# Reshaping an antibody interface against a Listeria protein

The target was a cytoplasmic protein from Listeria weihenstephanensis, or possibly one domain of it. Its binding site consisted largely of loops, bordered by helices and a short strand, and mixed aromatic, aliphatic and acidic side chains.

Target sequence: MKMIDDYCIGNKLLLATSKRCGCFHCLQIFDPREITMWLDAEDTAICPFCSIDAVLPELDELPISVDFLTELHQEWFE

Starting antibody Fv: VH: QVQLVQSGSEVKKPGASVTVSCKASGYTFTEYVMHWVRQAPGQGLEWIGWISGNNGQTNYGQKFEDRVSMTRETSISTAYMELRSLRSDDTAVYYCLTQSMRPTYQPLYWGQGTLVTVSS VL: DIQMTQSPSTLSASVGDRVTITCRASQTIVSSLAWYQQKPGKAPNILIYKASKLENGVPARFSGGGSGTEFTLTISGLQPDDFATYYCQQSFRFPWTFGQGTKVEIK

Folding the sequences together gives this model.
């Protein structure tokens, strides 16, 4: 299983091909086309709703749900 | 050690503009967001918006969208907030505060505040 | 927007008392809540972050609790230096919002 960093850092290309994404800080699930802010040197998405680089693209190996994002929030932010 | 040092107090007339600066040290400026909040005399705190230290993109509160502009100069680690078309109810202490964009939470660090007085 | 509601608005207590301030969020913010102390003419100082984590240098008589929508700040053994206004703040989503404040007055 890949580490969560593999999906939330340098994820511009992954997000360009995903129809859904979720932020595991603020728990919003949204369309990646709403992402307008990036850490440009890394091509890392910044959540438009909370400004944290905790955005995950939805992938077959990474289904996005509120429950999943909540588990990650607790693990990362306690 | 994170420090945010703001420009000095200002007295303005209605209709004028004010720019408050916030010079940052003790962290990598391009990995942080600079927020601005204000506090009117005897009142609570109100969020104005933020600017990315990384690329200068902004997010303004809806109340301020038409009157506020935020900029930054990375070479001197300084953020600026301009508020235009000042009214007497814009009299407040304006604070900058900094937040890491990384998912590891850290406490917010506050500037000392800048009093802006708008009087006729 | 996430509304933050503090109670009480004003609190009078004696030195040595245990006091509790409550903050309620209009929707879950999990644990993305901070508590600040502000004295007249000064910037707010952080006391608690992540709902329960004591900021370095803050006296141990301060503690935070709660998660989801209901949070508390407790001062055990109130001291004269604790005369101040206290604010909660959510950093879960924009716009950031603050509670209206609780003024603690020492009898």
């Amino acid at each position: 299983m890949k580490m969560i960093d593999d999906y939330c850092i340098g994820n511009k290309l992954l997000l360009a091909t995903s129809k859904r994404c979720g932020c595991f800080h603020c728990l919003q699930i949204f369309d990646p086309r709403e992402i307008t802010m990036w850490l440009d040197a890394e091509d890392t998405a910044i959540c438009p709703f909370c400004s944290i680089d905790a955005v995950l693209p939805e992938l077959d190996e990474l289904p996005i749900s509120v429950d999943f994002l909540t588990e990650l929030h607790q693990e990362w932010f306690e | 050690q994170v420090q945010l040092v703001q420009s000095g107090s200002e007295v303005k007339k209605p209709g004028a503009s004010v720019t408050v600066s916030c010079k940052a040290s003790g962290y990598t400026f391009t990995e942080y967001v600079m927020h601005w909040v204000r506090q009117a005399p005897g009142q609570g705190l109100e969020w104005i918006g933020w600017i990315s230290g990384n690329n200068g993109q902004t997010n303004y509160g809806q109340k301020f969208e038409d009157r506020v502009s935020m900029t930054r100069e990375t070479s001197i680690s300084t953020a600026y907030m301009e508020l235009r078309s000042l009214r007497s109810d814009d009299t407040a202490v304006y604070y900058c505060l900094t937040q890491s964009m990384r998912p590891t939470y850290q406490p917010l660090y506050w500037g000392q505040g800048t009093l802006v007085t708008v009087s006729s | 927007d996430i509304q933050m509601t503090q109670s009480p608005s004003t609190l009078s207590a004696s030195v040595g008392d245990r006091v509790t301030i409550t903050c309620r969020a209009s929707q879950t913010i999990v644990s993305s809540l901070a508590w600040y102390q502000q004295k007249p003419g000064k910037a707010p100082n952080i006391l608690i972050y992540k709902a329960s984590k004591l900021e370095n240098g803050v006296p141990a008589r301060f503690s935070g609790g709660g998660s989801g929508t209901e949070f508390t700040l407790t001062i055990s053994g109130l001291q004269p230096d604790d005369f101040a206004t206290y604010y909660c703040q959510q950093s879960f989503r924009f716009p950031w919002t603050f509670g209206q404040g609780t003024k603690v007055e020492i009898k």

The prefixes H: and L: mark the antibody's heavy and light chains, each numbered sequentially, and residues without a prefix belong to the target. All structures were predicted, and every binding outcome was computed from those models rather than measured. Each trial altered the best design so far, called the template.

## The light-chain loops and the edge of CDR-H3

Trial 1 swapped F to W at position L:92, in CDR-L3, where the phenyl ring lay against H25, C26, L27 and H73. According to the model, this swap likely diminished binding. No reliable complex emerged, so new contacts could not be read, but the indole may have been too large for the space. The template was kept.

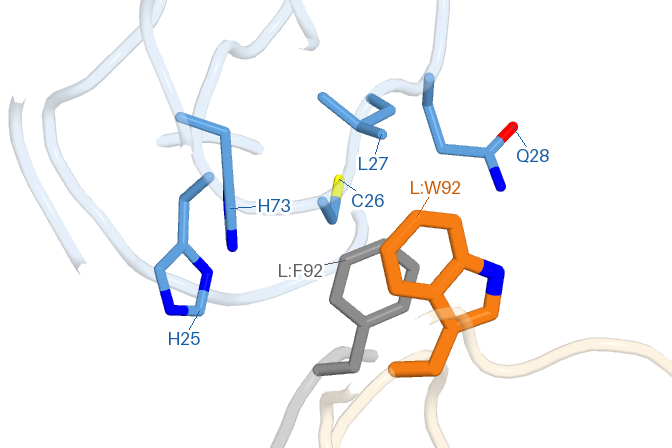
F to W at position L:92 near H25, C26, L27 and H73, with the old side chain gray, the new one orange and target residues blue. Here and below, any dashes link polar atoms that lie close in one sampled model; the discussion ignores those that don't recur across predictions.

Trial 2 combined R to Y at position H:102 with S to Y at position L:32. The arginine formed salt bridges with E42 and D53, while the serine only grazed H25 and H73. The pair appeared detrimental to predicted binding and was dropped. The model could not place this variant with confidence. Lost charge pairing, crowding at L:32 or both could have been responsible.

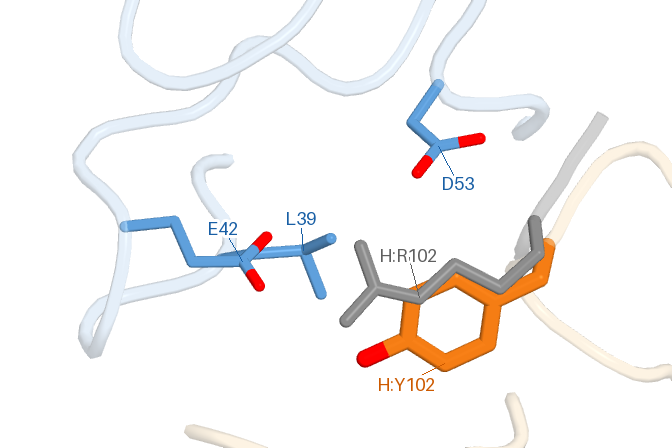
R to Y at position H:102, with L39, E42 and D53.

Trial 3 swapped T to W at position H:58, which had no lasting target contact, and S to N at position L:31, which brushed H73 and E78. Afterward, the predicted affinity was about the same, and the template stayed. H:W58 still did not engage the target. L:N31 hydrogen-bonded to H73 and the F77 backbone and rested on E78, but such bonds may merely have replaced bonds to water.

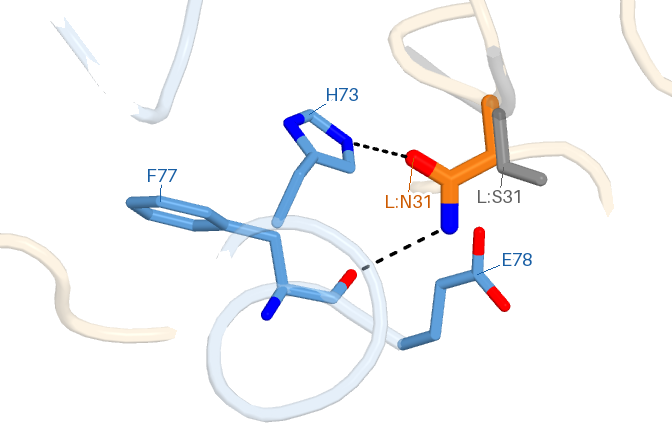
S to N at position L:31, with H73, F77 and E78.

Trial 4 swapped F to Y at position L:92, returning to the ring that touched H25, C26, L27 and H73. Of the template and this variant, the better predicted binder was the template. Again there was no trustworthy pose. Tyrosine and tryptophan both add bulk and a polar group, so this spot probably favored a compact, wholly nonpolar ring.

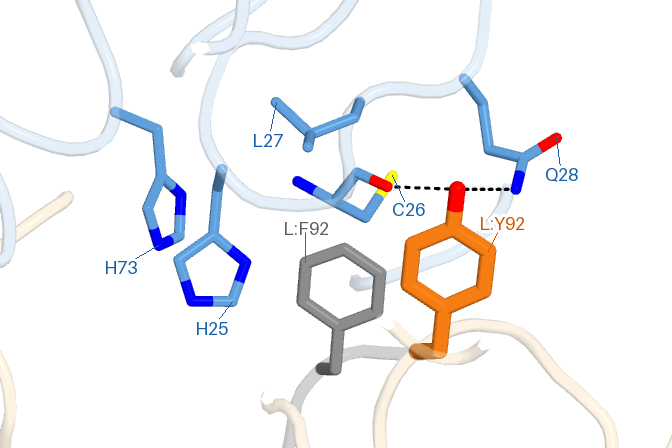
F to Y at position L:92, with H25, C26, L27 and H73.

Trial 5 swapped F to L at position L:94, where the ring covered F49, C50 and S51 and the main chain hydrogen-bonded to that of F49. The leucine form performed on a par with the template in the model and was not adopted. It lost S51 but kept the backbone bond and the packing on F49 and C50, suggesting that an aromatic ring was not essential here.

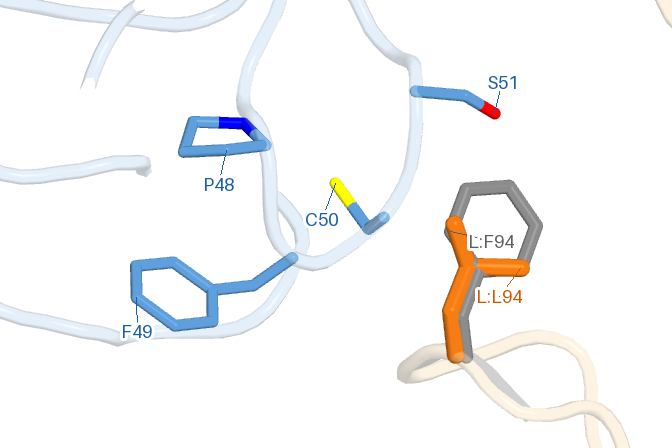
F to L at position L:94, with F49, C50 and S51.

## CDR-H3 and CDR-L3 around the F49 to D53 loop

Trial 6 swapped M to L at position H:101 and P to R at position H:103. The methionine packed against L39 and I46 and shared a backbone hydrogen bond with D53, and the proline sat on W76 and F77. By the model's account, the pair likely enhanced binding greatly, and the variant became the template.

H:L101 retained the methionine's contacts and added M37 and S51. H:R103 still touched W76 and F77, reached F24, formed salt bridges with D5 and D53, and made further hydrogen bonds to D53. Nearby, CDR-H2 contacts shifted from L39 and D40 toward T36 and M37. Arginine plausibly suited this patch because its long stem can lie against rings while its charged tip meets acids, although this trial could not divide the credit between the swaps.

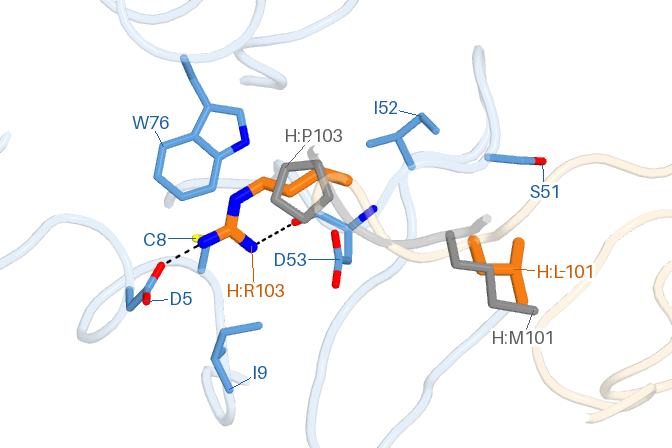
P to R at position H:103 and M to L at position H:101, with D5, S51, I52, D53 and W76.

Trial 7 paired R to I at position H:103 with F to L at position L:94. The arginine linked D5 and D53 to the aromatic patch, and the phenylalanine covered F49, C50 and S51. The combination appeared severely detrimental to modelled binding and was discarded. H:I103 kept the aromatic contacts and added I52 and A54, but the salt bridges were gone. L:L94 again gave up S51. Since that leucine had been neutral on the earlier template, losing the arginine was the likelier cause.

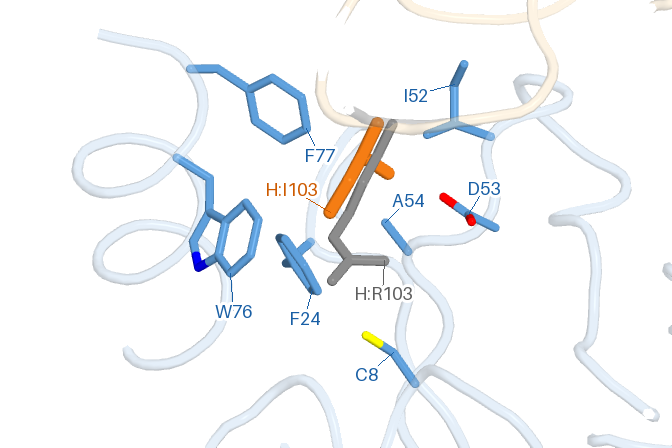
R to I at position H:103, with F24, I52, D53, A54, W76 and F77.

Trial 8 swapped F to A at position L:94, removing the ring from F49, C50 and S51. After this swap the computed affinity was lower, so phenylalanine remained. Only the backbone bond to F49 survived, and neighboring L:R93 also lost its packing on F49. Read alongside the leucine result, this suggested a need for more hydrophobic bulk than a methyl group supplies.

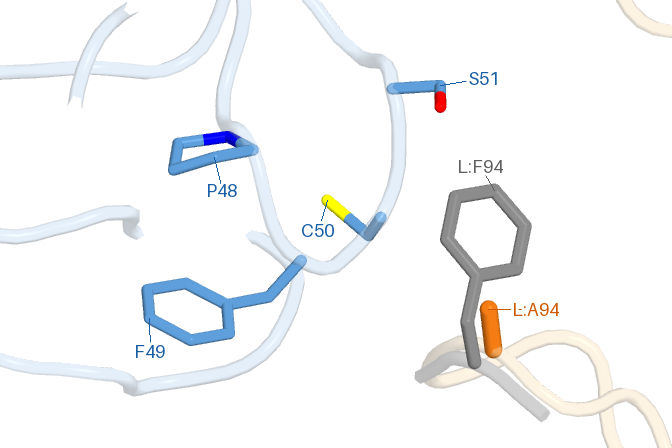
F to A at position L:94, with F49, C50 and S51.

Trial 9 swapped R to N at position L:93. The arginine hydrogen-bonded to Q28 and the C26 backbone and lay against C26, Q28 and F49. Between the two designs, the model favored the template. Asparagine made only glancing contacts, and L:F92 lost touch with H25. The shorter side chain probably could not reach the same partners.

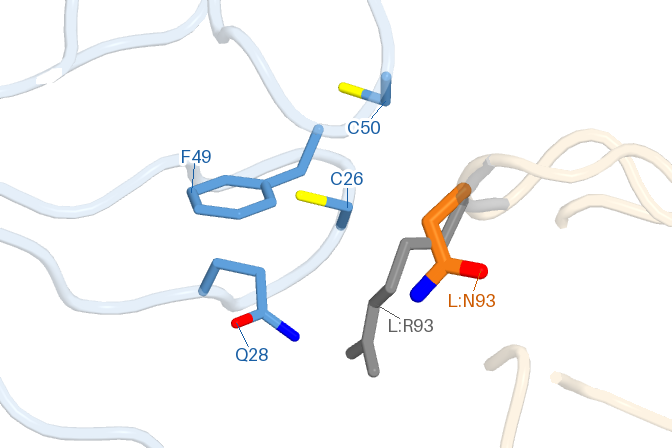
R to N at position L:93, with C26, Q28, F49 and C50.

Trial 10 swapped Q to K at position H:99, whose amide hydrogen-bonded to the C50 backbone in the template. The lysine form was predicted to perform worse and was set aside. It lost that bond and scarcely reached I52, while light-chain contacts with E78 and F49 lapsed. A charge with no acidic partner was probably a poor substitute for the neutral amide.

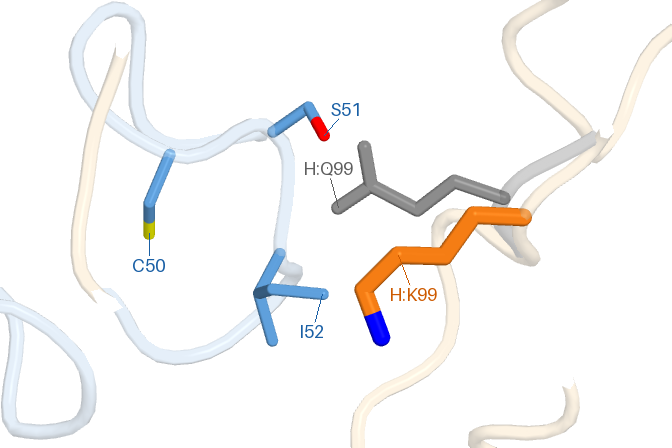
Q to K at position H:99, with C50, S51 and I52.

Trial 11 swapped R to T at position H:103, the residue that paired with D5 and D53 and packed on F24, W76 and F77. From what the model showed, this likely diminished binding sharply, and arginine was retained. Threonine touched I52, D53, A54 and F77 and hydrogen-bonded to W76, but formed no salt bridge. H:L101 also lost L39, and H:R102 traded D40 for E42. This single swap isolated the arginine's importance: as with isoleucine, local packing apparently could not replace its reach and charge.

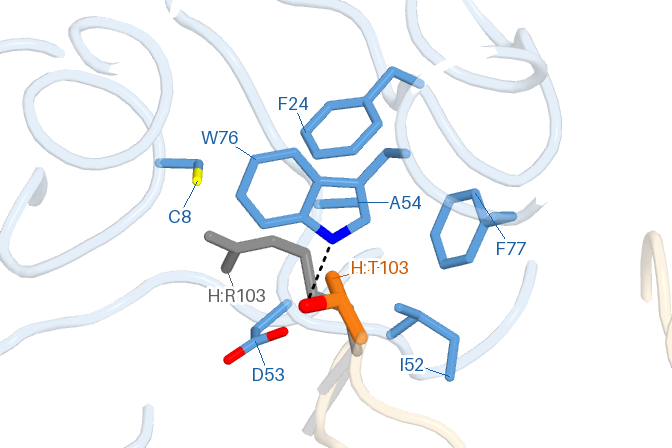
R to T at position H:103, with I52, D53, A54, W76 and F77.

## CDR-H1, CDR-H2 and the surrounding contacts

Trial 12 swapped V to N at position H:33, in CDR-H1, where valine made only faint contact with S51. The swap appeared beneficial to predicted binding, and this variant became the template. Asparagine hydrogen-bonded to S51, with no other change in contacts. An amide of similar size to valine had probably given the target's serine a better-matched partner.

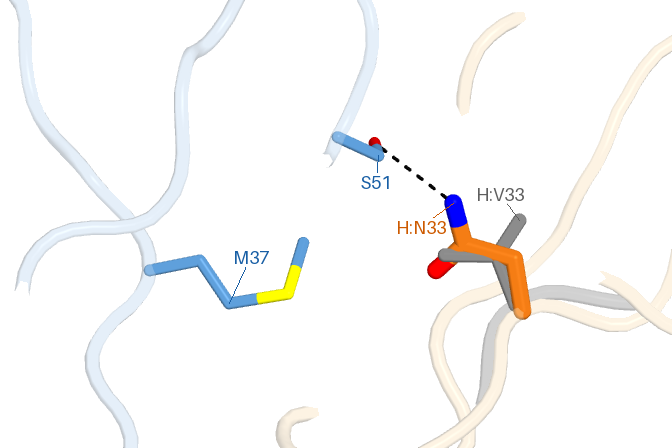
V to N at position H:33, with M37 and S51.

Trial 13 swapped Q to E at position H:57, a CDR-H2 residue hydrogen-bonded to T36. The expected affinity was essentially unchanged, and glutamine stayed. Glutamate preserved the bond, likely because it has nearly the same shape and can also accept a hydrogen bond.

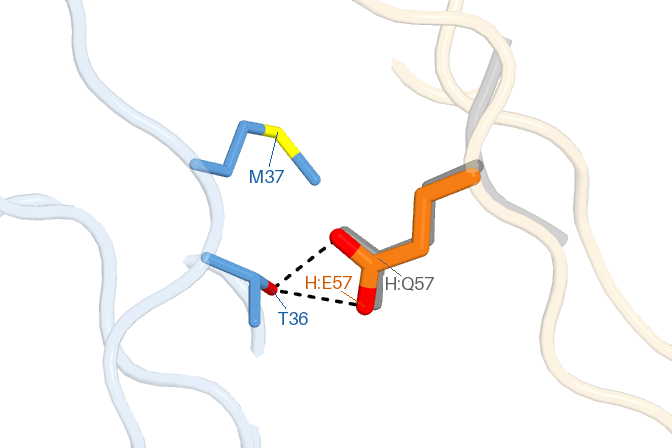
Q to E at position H:57, with T36 and M37.

Trial 14 combined N to W at position H:55 with T to M at position H:104. The asparagine bonded to the T36 backbone, and the threonine just skimmed W76. Of the two designs, the stronger modelled binder was the template. H:W55 bonded to E42 instead of T36, and H:M104 found no stable contact. H:Q57 gained packing on M37, but H:N54 lost it, and H:L101 and L:R93 lost I46 and F49, respectively. The added bulk may have disturbed the fit, though neither swap could be singled out.

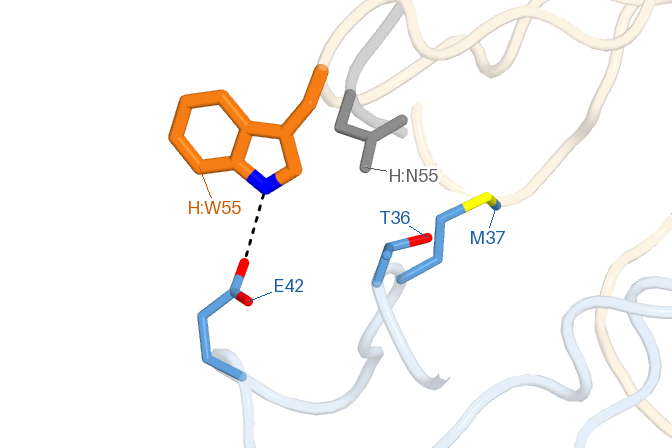
N to W at position H:55, with T36, M37 and E42.

Trial 15 swapped V to S at position L:30, which rested against H73. In the prediction, the serine form performed about as well as the template, which was retained. Serine still touched H73, although L:K53 lost E78 and L:F92 lost H25. The contact with H73 seemed not to require a hydrophobic side chain.

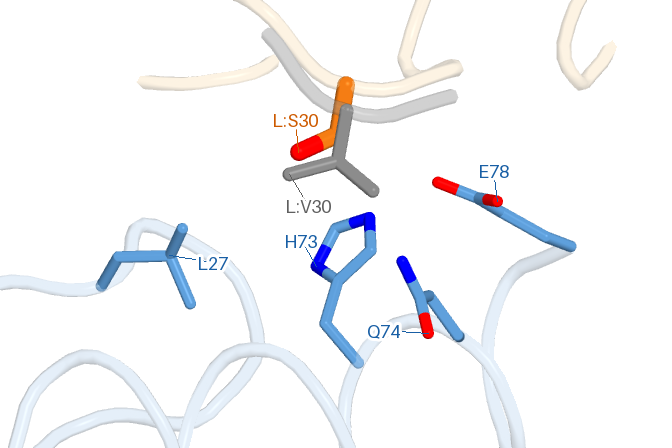
V to S at position L:30, with L27, H73, Q74 and E78.

Trial 16 swapped Q to E at position H:57 and S to N at position L:31. The glutamine bonded to T36, and the serine now both bonded to and packed against E78. The model indicated that the pair likely had no effect on binding, so neither was carried forward. H:E57 held on to T36, while L:N31 exchanged the E78 bond for bonds to H73 and the F77 backbone. L:R93 lost its packing on F49. The polar contacts were apparently of similar worth.

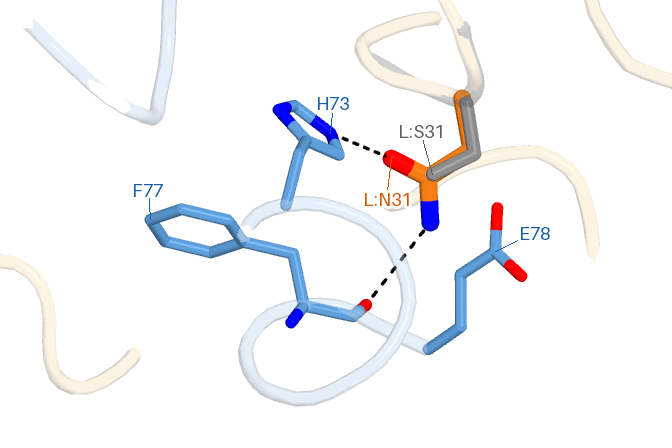
S to N at position L:31, with H73, F77 and E78.

Trial 17 swapped N to M at position H:55, which bonded to the T36 backbone, and F to M at position L:94, which covered F49, C50 and S51. Together they appeared highly detrimental to computed binding and were rejected. H:M55 packed on M37 but lost the T36 bond. L:M94 lost S51, and bonds from H:R103 to the D53 backbone and from L:S32 to H25 disappeared. Because L:M94 made the same contacts as the tolerated leucine, suspicion fell on H:55, but neither swap was tested alone.

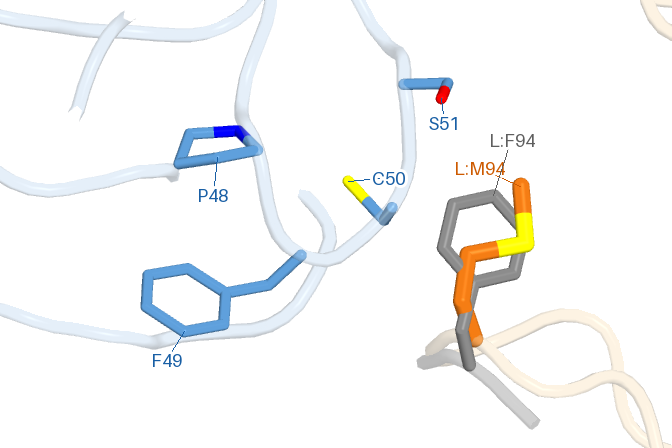
F to M at position L:94, with F49, C50 and S51.

## The assembled interface

The best design came from trial 12 and carried V to N at position H:33, M to L at position H:101 and P to R at position H:103. Its interface was modelled with confidence, and it was predicted to bind far better than the starting antibody.

Final sequence: VH: QVQLVQSGSEVKKPGASVTVSCKASGYTFTEYNMHWVRQAPGQGLEWIGWISGNNGQTNYGQKFEDRVSMTRETSISTAYMELRSLRSDDTAVYYCLTQSLRRTYQPLYWGQGTLVTVSS VL: DIQMTQSPSTLSASVGDRVTITCRASQTIVSSLAWYQQKPGKAPNILIYKASKLENGVPARFSGGGSGTEFTLTISGLQPDDFATYYCQQSFRFPWTFGQGTKVEIK

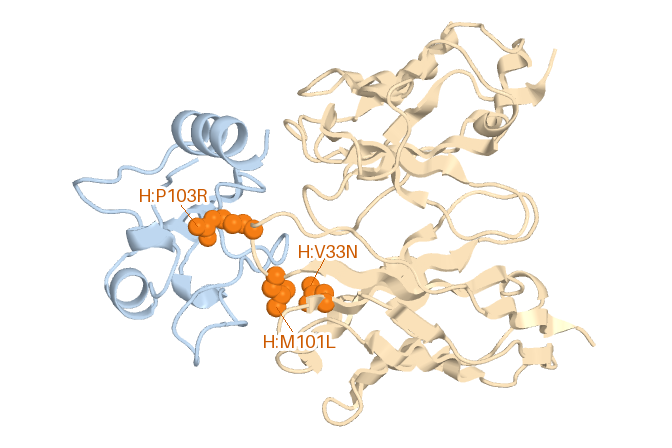
The whole final complex, with the target pale blue, the antibody pale orange and side chains that differ from the start as orange spheres.

## What the target asked of a binder

The predictions most clearly favored arginine at H:103, pairing with D5 and D53 while lying against F24, W76 and F77. Beside it, the best design placed a hydrophobic leucine at H:101 against M37, L39 and I46, and an arginine at H:102 against D40 and D53, though neither was tested alone. Neutral amides were preferred at H:33 and H:99 to bond with S51 and the C50 backbone, and both variants that replaced the asparagine at H:55 fared worse.

In CDR-L3, the models favored phenylalanine at L:92, the long reach of arginine at L:93, and a substantial hydrophobic residue such as phenylalanine or leucine at L:94. Positions L:30, L:31, H:57 and H:58 tolerated the swaps tried without a predicted gain.

The predictions argued against enlarging the ring at L:92, shortening L:93, reducing L:94 to alanine, putting lysine at H:99 and, above all, placing a short, uncharged side chain at H:103.